A tryptophan, with its broad aromatic ring, was the most distinctive residue of the site examined here. It lay in a loop of the target, a DUF192 domain-containing protein from a Chloroflexota bacterium.

Target sequence, possibly a single domain of the protein: MPGVSSGYPEPGAAPATEPTVVPDTEITATVEGHQLRLLVVATPEKRAQGLMFVQELPDDTGMLFVFPMDTPLSFWMRNTYIPLSVAFLDAEGRILNIEDMQPLDESLHSSVAPARYALEVNQGWFAARGIGPGAVVEFTLPPDLVVQ

Starting design, a helical minibinder of 64 residues: NSDDFKKYLGSGTMQDAMEFFLKQGLSNEEITELFKDLLSEKDLEKFKKMLEEYAEAFKKRAAQ

All structures were computed, and each reported effect came from a model's assessment of the predicted interface, with nothing measured. Every mutation was made in the binder, and each mutant was built on and compared with the incumbent, the best design up to that point. The first incumbent was the starting design, which the model could not place reliably on the target.

## Mutant 1: L9N

L9N, in the binder's first helix, was predicted to leave the stability of the complex about the same. It exchanged a hydrophobic side chain for a polar amide, but neither version had a dependable pose from which to read contacts. The starting design remained the incumbent.

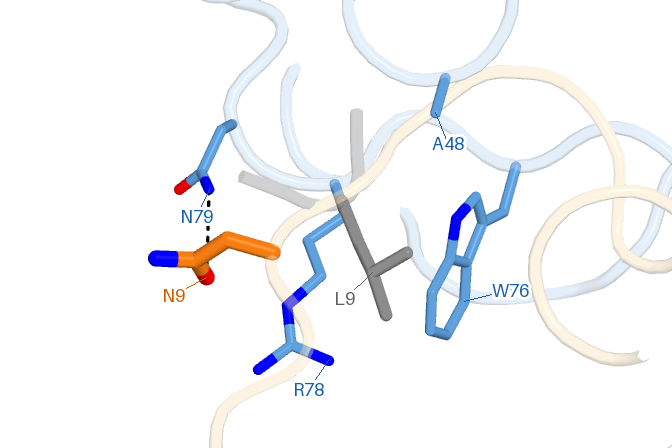
L9N is shown with the old side chain in gray, the new one in orange, and target residues A48, W76, R78 and N79 in blue. In every panel, a dashed line is a polar contact in that particular model; a bond that most other predictions lack is treated as absent in the text.

## Mutant 2: S11M

With S11M, the predicted stability hardly moved. Methionine offered a long nonpolar side chain in the loop after the first helix, yet the binder's placement stayed uncertain and the serine was kept.

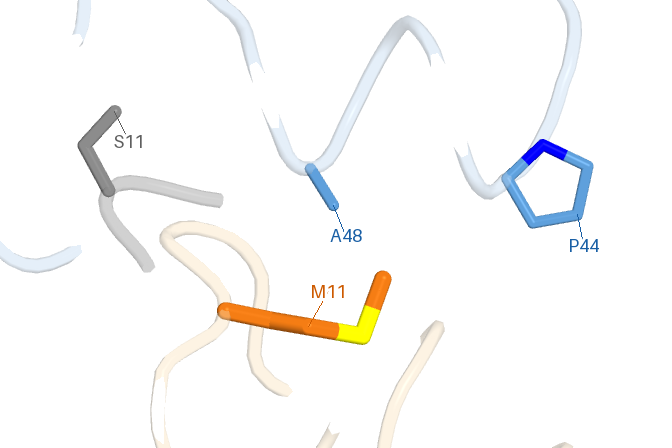
S11M is shown with target P44 and A48, the old binder laid onto the new pose.

## Mutant 3: D43L

D43L was predicted to destabilize the complex and was discarded. Leucine removed a negative charge and a hydrogen bond acceptor from the fourth helix. Without a trustworthy pose for either design, the loss could not be traced to a contact.

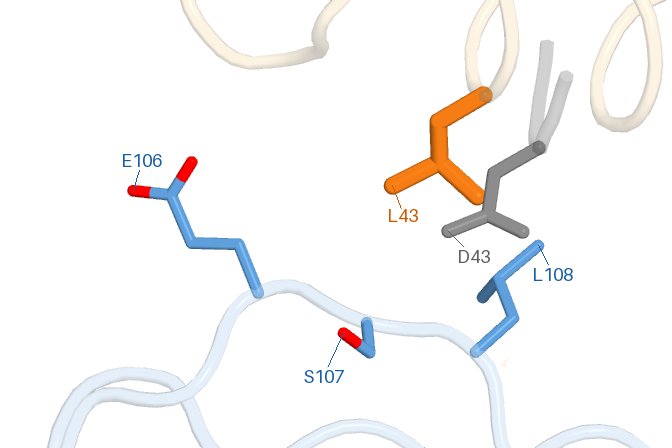
D43L is shown with target E106, S107 and L108.

## Mutant 4: D16E/L39Y

The model predicted a less stable complex for D16E/L39Y. The pair lengthened an acidic side chain in the second helix and put an aromatic ring in the loop before the fourth. The pose was still unresolved, and either mutation could have been responsible. Both were dropped.

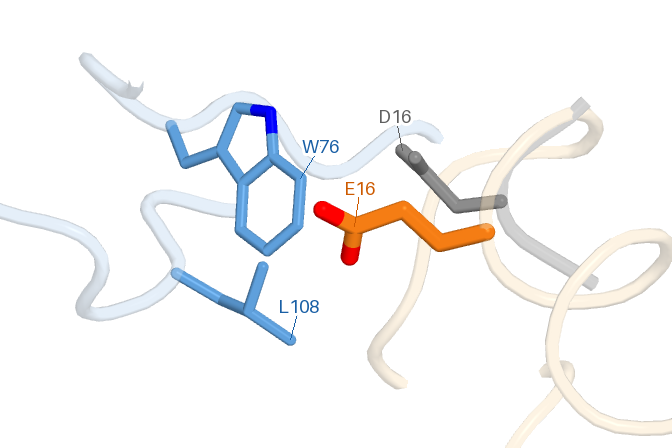
The D16E mutation is shown with target W76 and L108, the old binder laid onto the new pose.

## Mutant 5: T13I/Q15D

Together, T13I/Q15D were predicted to destabilize the complex. Isoleucine made the first loop more hydrophobic, while aspartate added a charge near the start of the second helix. No reliable contacts distinguished their effects, and the incumbent stood.

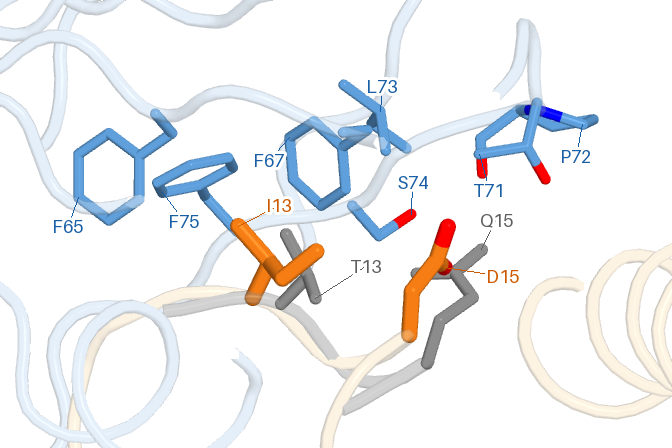
T13I/Q15D is shown with target F65, F67, L73 and F75.

## Mutant 6: K7S/M14W

K7S/M14W lowered the predicted stability of the complex and was set aside. It removed a positive charge from the first helix and added a bulky ring to the second. With the binder's position in doubt, neither mutation could be singled out.

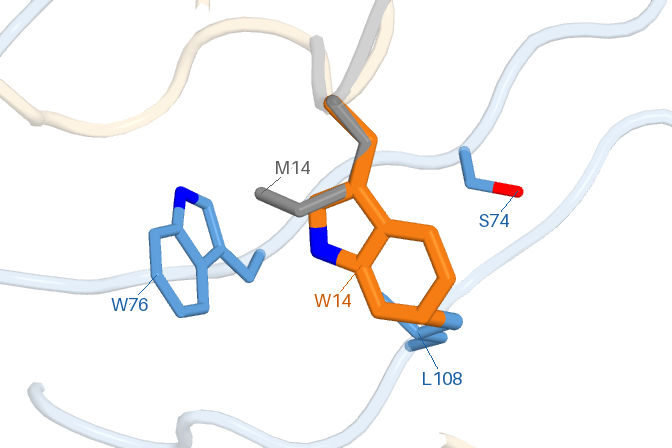
The M14W mutation is shown with target S74, W76 and L108.

## Mutant 7: G10K/M50I

For G10K/M50I, the complex was predicted to be about as stable as before. Neither was retained, since a lysine in the first helix and a branched side chain in the fourth still left the binder without a convincing pose.

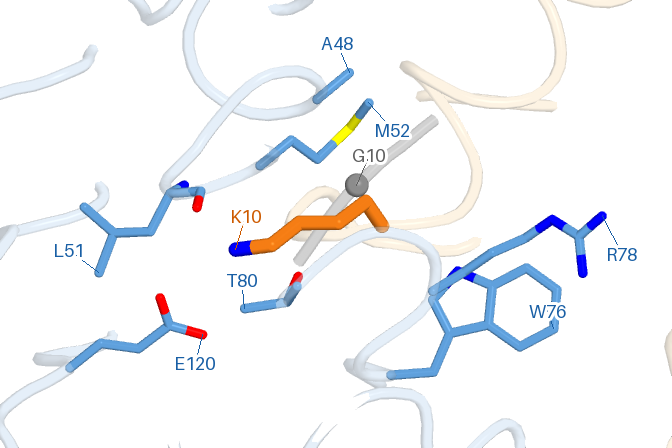
The G10K mutation is shown with target residues including M52, W76, R78 and E120.

## Mutant 8: K6E

K6E had no appreciable effect on predicted stability. The original lysine in the first helix had no reliable contacts, and the glutamate only grazed target R78 and N79. An acid can pair with arginine, but this approach was apparently too glancing to help, so K6 stayed.

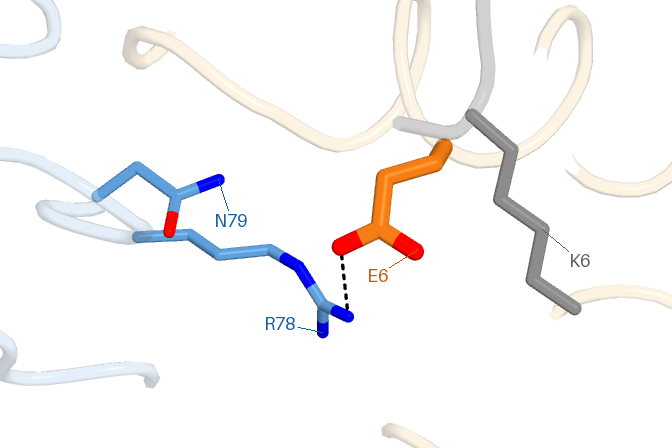
K6E is shown with target R78 and N79.

## Mutant 9: F35L

F35L was predicted neither to stabilize nor to destabilize the complex. Trading an aromatic ring for a smaller aliphatic group in the third helix left the docking uncertain, and the incumbent was unchanged.

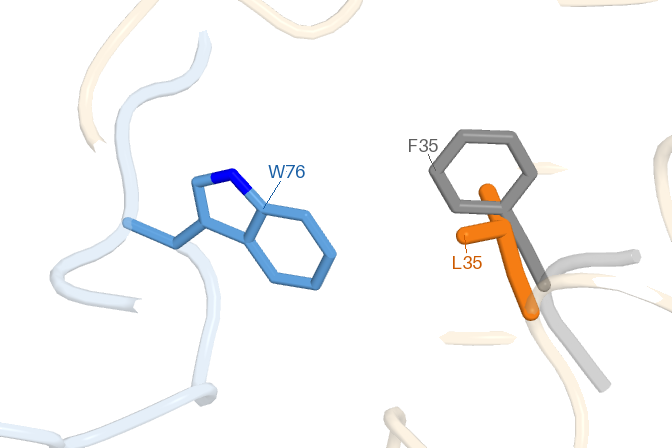
F35L is shown with target W76.

## Mutant 10: K6R

Predicted stability stayed roughly level with K6R. Arginine preserved the positive charge in the first helix and offered more hydrogen bond donors, but no credible pose emerged and it was not adopted.

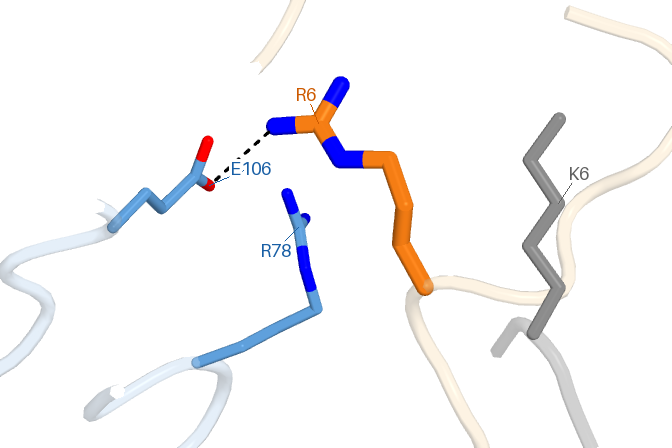
K6R is shown with target R78 and E106, the old binder laid onto the new pose.

## Mutant 11: F35I

F35I made little difference to the predicted stability of the complex. Like leucine, isoleucine kept this third-helix position hydrophobic without settling the binder's placement. F35 was retained.

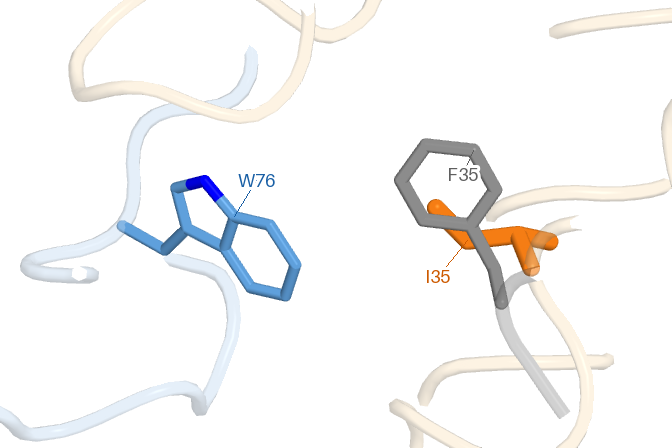
F35I is shown with target W76.

## Mutant 12: Q15P

Q15P was predicted to stabilize the complex and became the incumbent. Where the glutamine had lacked a dependable pose, proline rested against target F67, T71 and L73.

Proline often disrupts the middle of a helix but fits well in the first turn, where its missing backbone NH costs little. Here it may have steadied the start of the second helix while presenting a compact nonpolar ring to a largely hydrophobic patch.

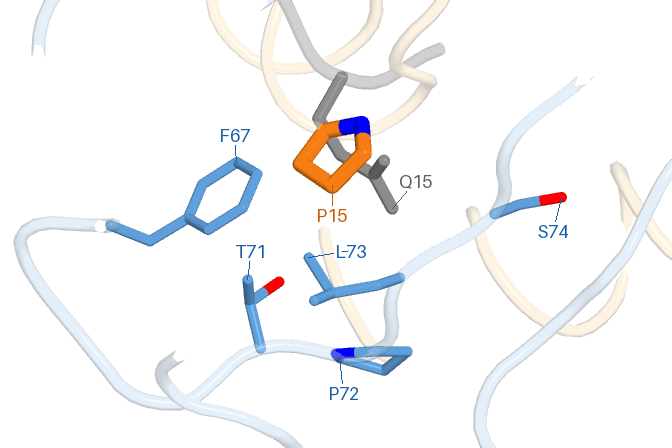
Q15P is shown with target residues including F67, T71 and L73.

## Mutant 13: M14K

On the new incumbent, M14K was predicted to destabilize the complex. At the start of the second helix, M14 had formed a backbone-to-backbone hydrogen bond with target S74 and packed against S74, W76 and L108. With lysine, the model could no longer place the binder reliably. A charge may have been harder to accommodate on that mostly nonpolar surface in this design, and M14 was kept.

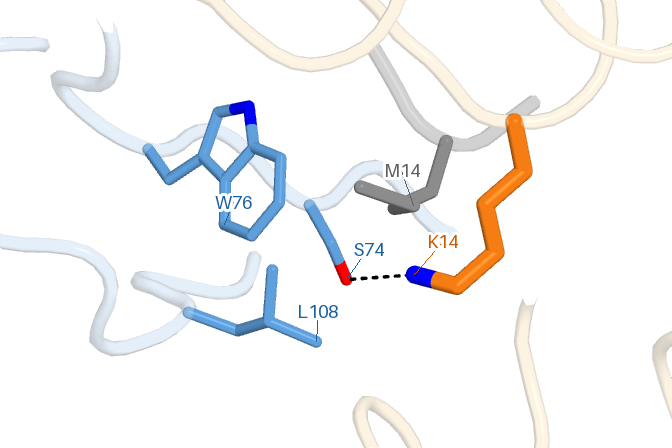
M14K is shown with target S74, W76 and L108.

## Mutant 14: T13S

T13S raised the predicted stability of the complex and was carried forward with P15. In the first loop, threonine had touched target R47, F65 and F75, whereas serine kept only F75. Elsewhere, binder Y8 gained a hydrogen bond to the backbone of target E45 and packing against A48. Binder D43 lost its contact with target S107, as did binder M50 with target P72.

Removing a methyl group may have let the loop settle differently and brought the first helix closer. A side chain could thus touch less of the target while the design as a whole fared better.

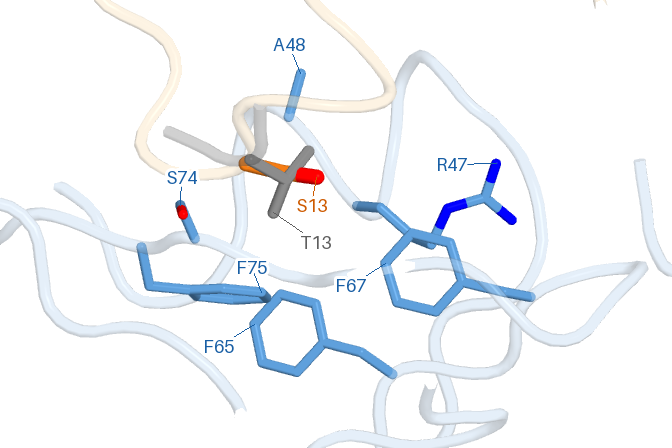
T13S is shown with target residues including R47, A48, F65 and F75.

## Mutant 15: P15N

P15N was predicted to destabilize the complex severely. Proline had packed against target F67 and L73. Asparagine kept L73 and formed hydrogen bonds to the backbone of target P72 and S74, but lost F67. The bond from binder Y8 to the backbone of target E45 also disappeared.

The new hydrogen bonds apparently could not replace proline's rigidity and nonpolar packing, a reading consistent with the poorer result for the original glutamine. P15 stayed.

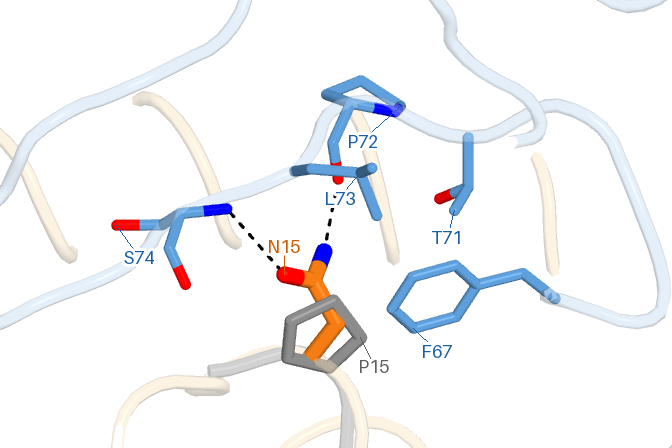
P15N is shown with target residues including F67, P72, L73 and S74.

## Mutant 16: G12R/M14K

G12R/M14K was predicted to stabilize the complex greatly and took over as the incumbent. G12, in the first loop, had offered only a backbone-to-backbone hydrogen bond with target W76. Arginine kept it, added another with target A48, and made a further hydrogen bond to the W76 backbone. Its side chain packed against target A48, M52, F75, M77 and T80 and formed a salt bridge with E120. K14 preserved methionine's backbone bond to target S74 and its packing on S74, W76 and L108.

Nearby, binder K7 reached target E45, binder S13 met target R47, and the backbone of binder G10 bonded to target W76. Binder F35 and L38 lost contact with target W76 and R78, respectively.

Arginine seemed well suited to this pocket, with a hydrocarbon stem for the nonpolar walls and a charged tip for the glutamate. Since M14K alone had been unfavorable in an earlier design, R12 was the likelier source of the gain. G12R was never tested alone, however, so the result belonged to the pair.

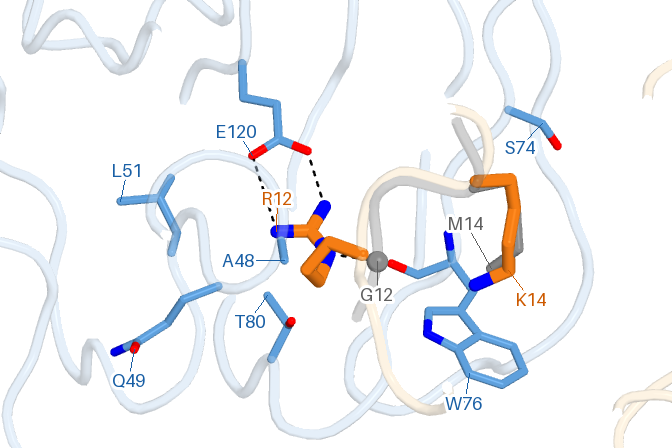
G12R/M14K is shown with target residues including A48, S74, W76, T80 and E120.

## Mutant 17: M50H

M50H left the predicted stability essentially unchanged. In the fourth helix, methionine had lain against target P72, L73 and S74, while histidine kept only P72. Binder S13 exchanged target R47 for F67, and binder E53 lost target P72. The packing at position 50 seemed to be partly dispensable, but with no gain the incumbent kept M50.

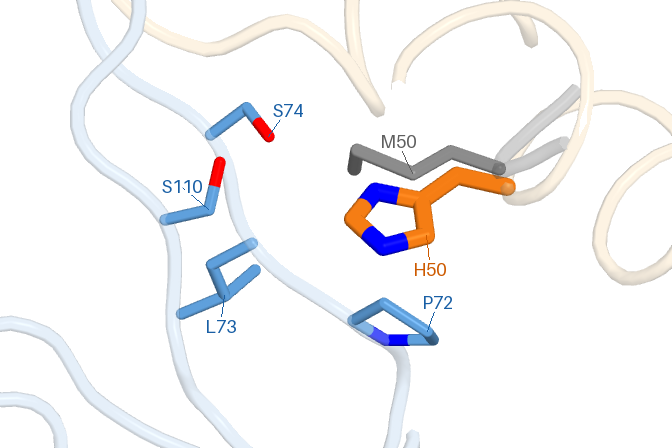
M50H is shown with target P72, L73, S74 and S110.

## Mutant 18: G10Q/M50S

The complex was predicted to be about equally stable with G10Q/M50S. Glutamine retained glycine's backbone hydrogen bond to target W76 and added packing against R78. Serine gave up methionine's packing and merely brushed target P72, while binder S13 lost target R47. The mutations may each have mattered little or may have offset one another, and neither was carried forward.

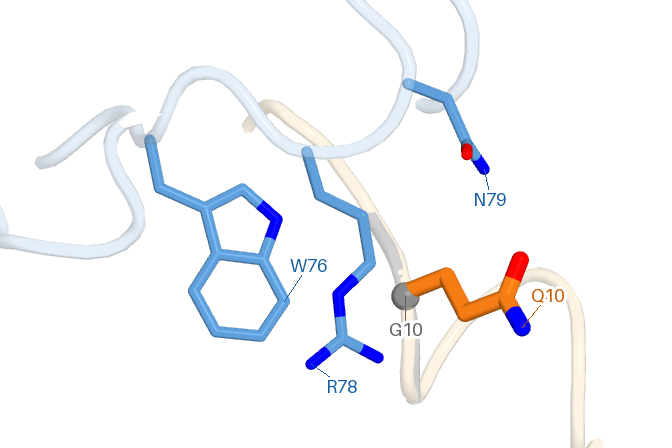
The G10Q mutation is shown with target W76, R78 and N79.

## Mutant 19: G10N

G10N brought no clear change in predicted stability. Asparagine kept the backbone hydrogen bond from the first helix to target W76, and both packed against and hydrogen bonded to R78. Binder S13 again lost target R47. The added contacts may have been worth little because water competes for exposed polar groups. G10 remained.

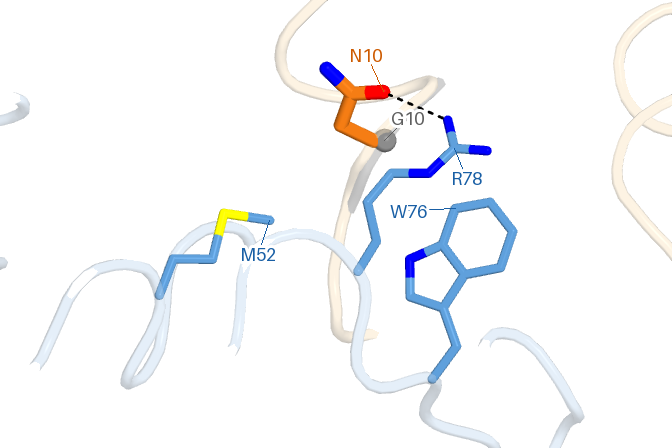
G10N is shown with target M52, W76 and R78.

## The best design

The best design combined G12R, T13S, M14K and Q15P. It had a confidently modelled interface and was predicted to form a far more stable complex than the starting design.

Final sequence: NSDDFKKYLGSRSKPDAMEFFLKQGLSNEEITELFKDLLSEKDLEKFKKMLEEYAEAFKKRAAQ

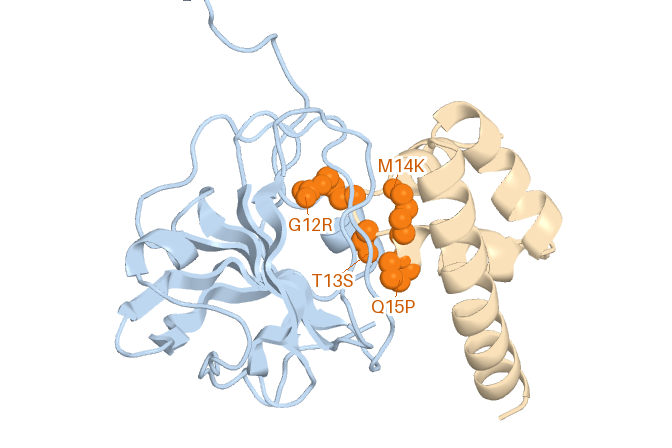
The final complex is shown with the target in pale blue, the binder in pale orange, and side chains that differ from the start as orange spheres.

## What the target wanted

The predictions favored an interface centered on binder positions 10 to 15, whose backbone hydrogen bonded to target A48, S74 and W76. The preferred side chains were a long, positively charged arginine at 12 reaching target E120, a small serine at 13 against F75, and a rigid, nonpolar proline at 15 on F67, T71 and L73. Position 14 lay across target W76 and L108, where methionine served and lysine was favorable only in the design that also gained R12.

Around this center, binder K7 and D16 formed modelled salt bridges with target E45 and R47, and binder Y8 packed on target P44 and A48. Binder L38 and L39 covered target W76, while binder D43 hydrogen bonded to the backbone of target L108. These supporting roles rested mainly on the modelled contacts. Positions 10 and 50 tolerated the polar replacements tried, without benefit.

The predictions argued most strongly against replacing P15 with a polar side chain such as asparagine. They also disfavored the bulkier threonine at 13, lysine at 14 on its own and, on the weaker evidence of an uncertain pose, leucine at 43.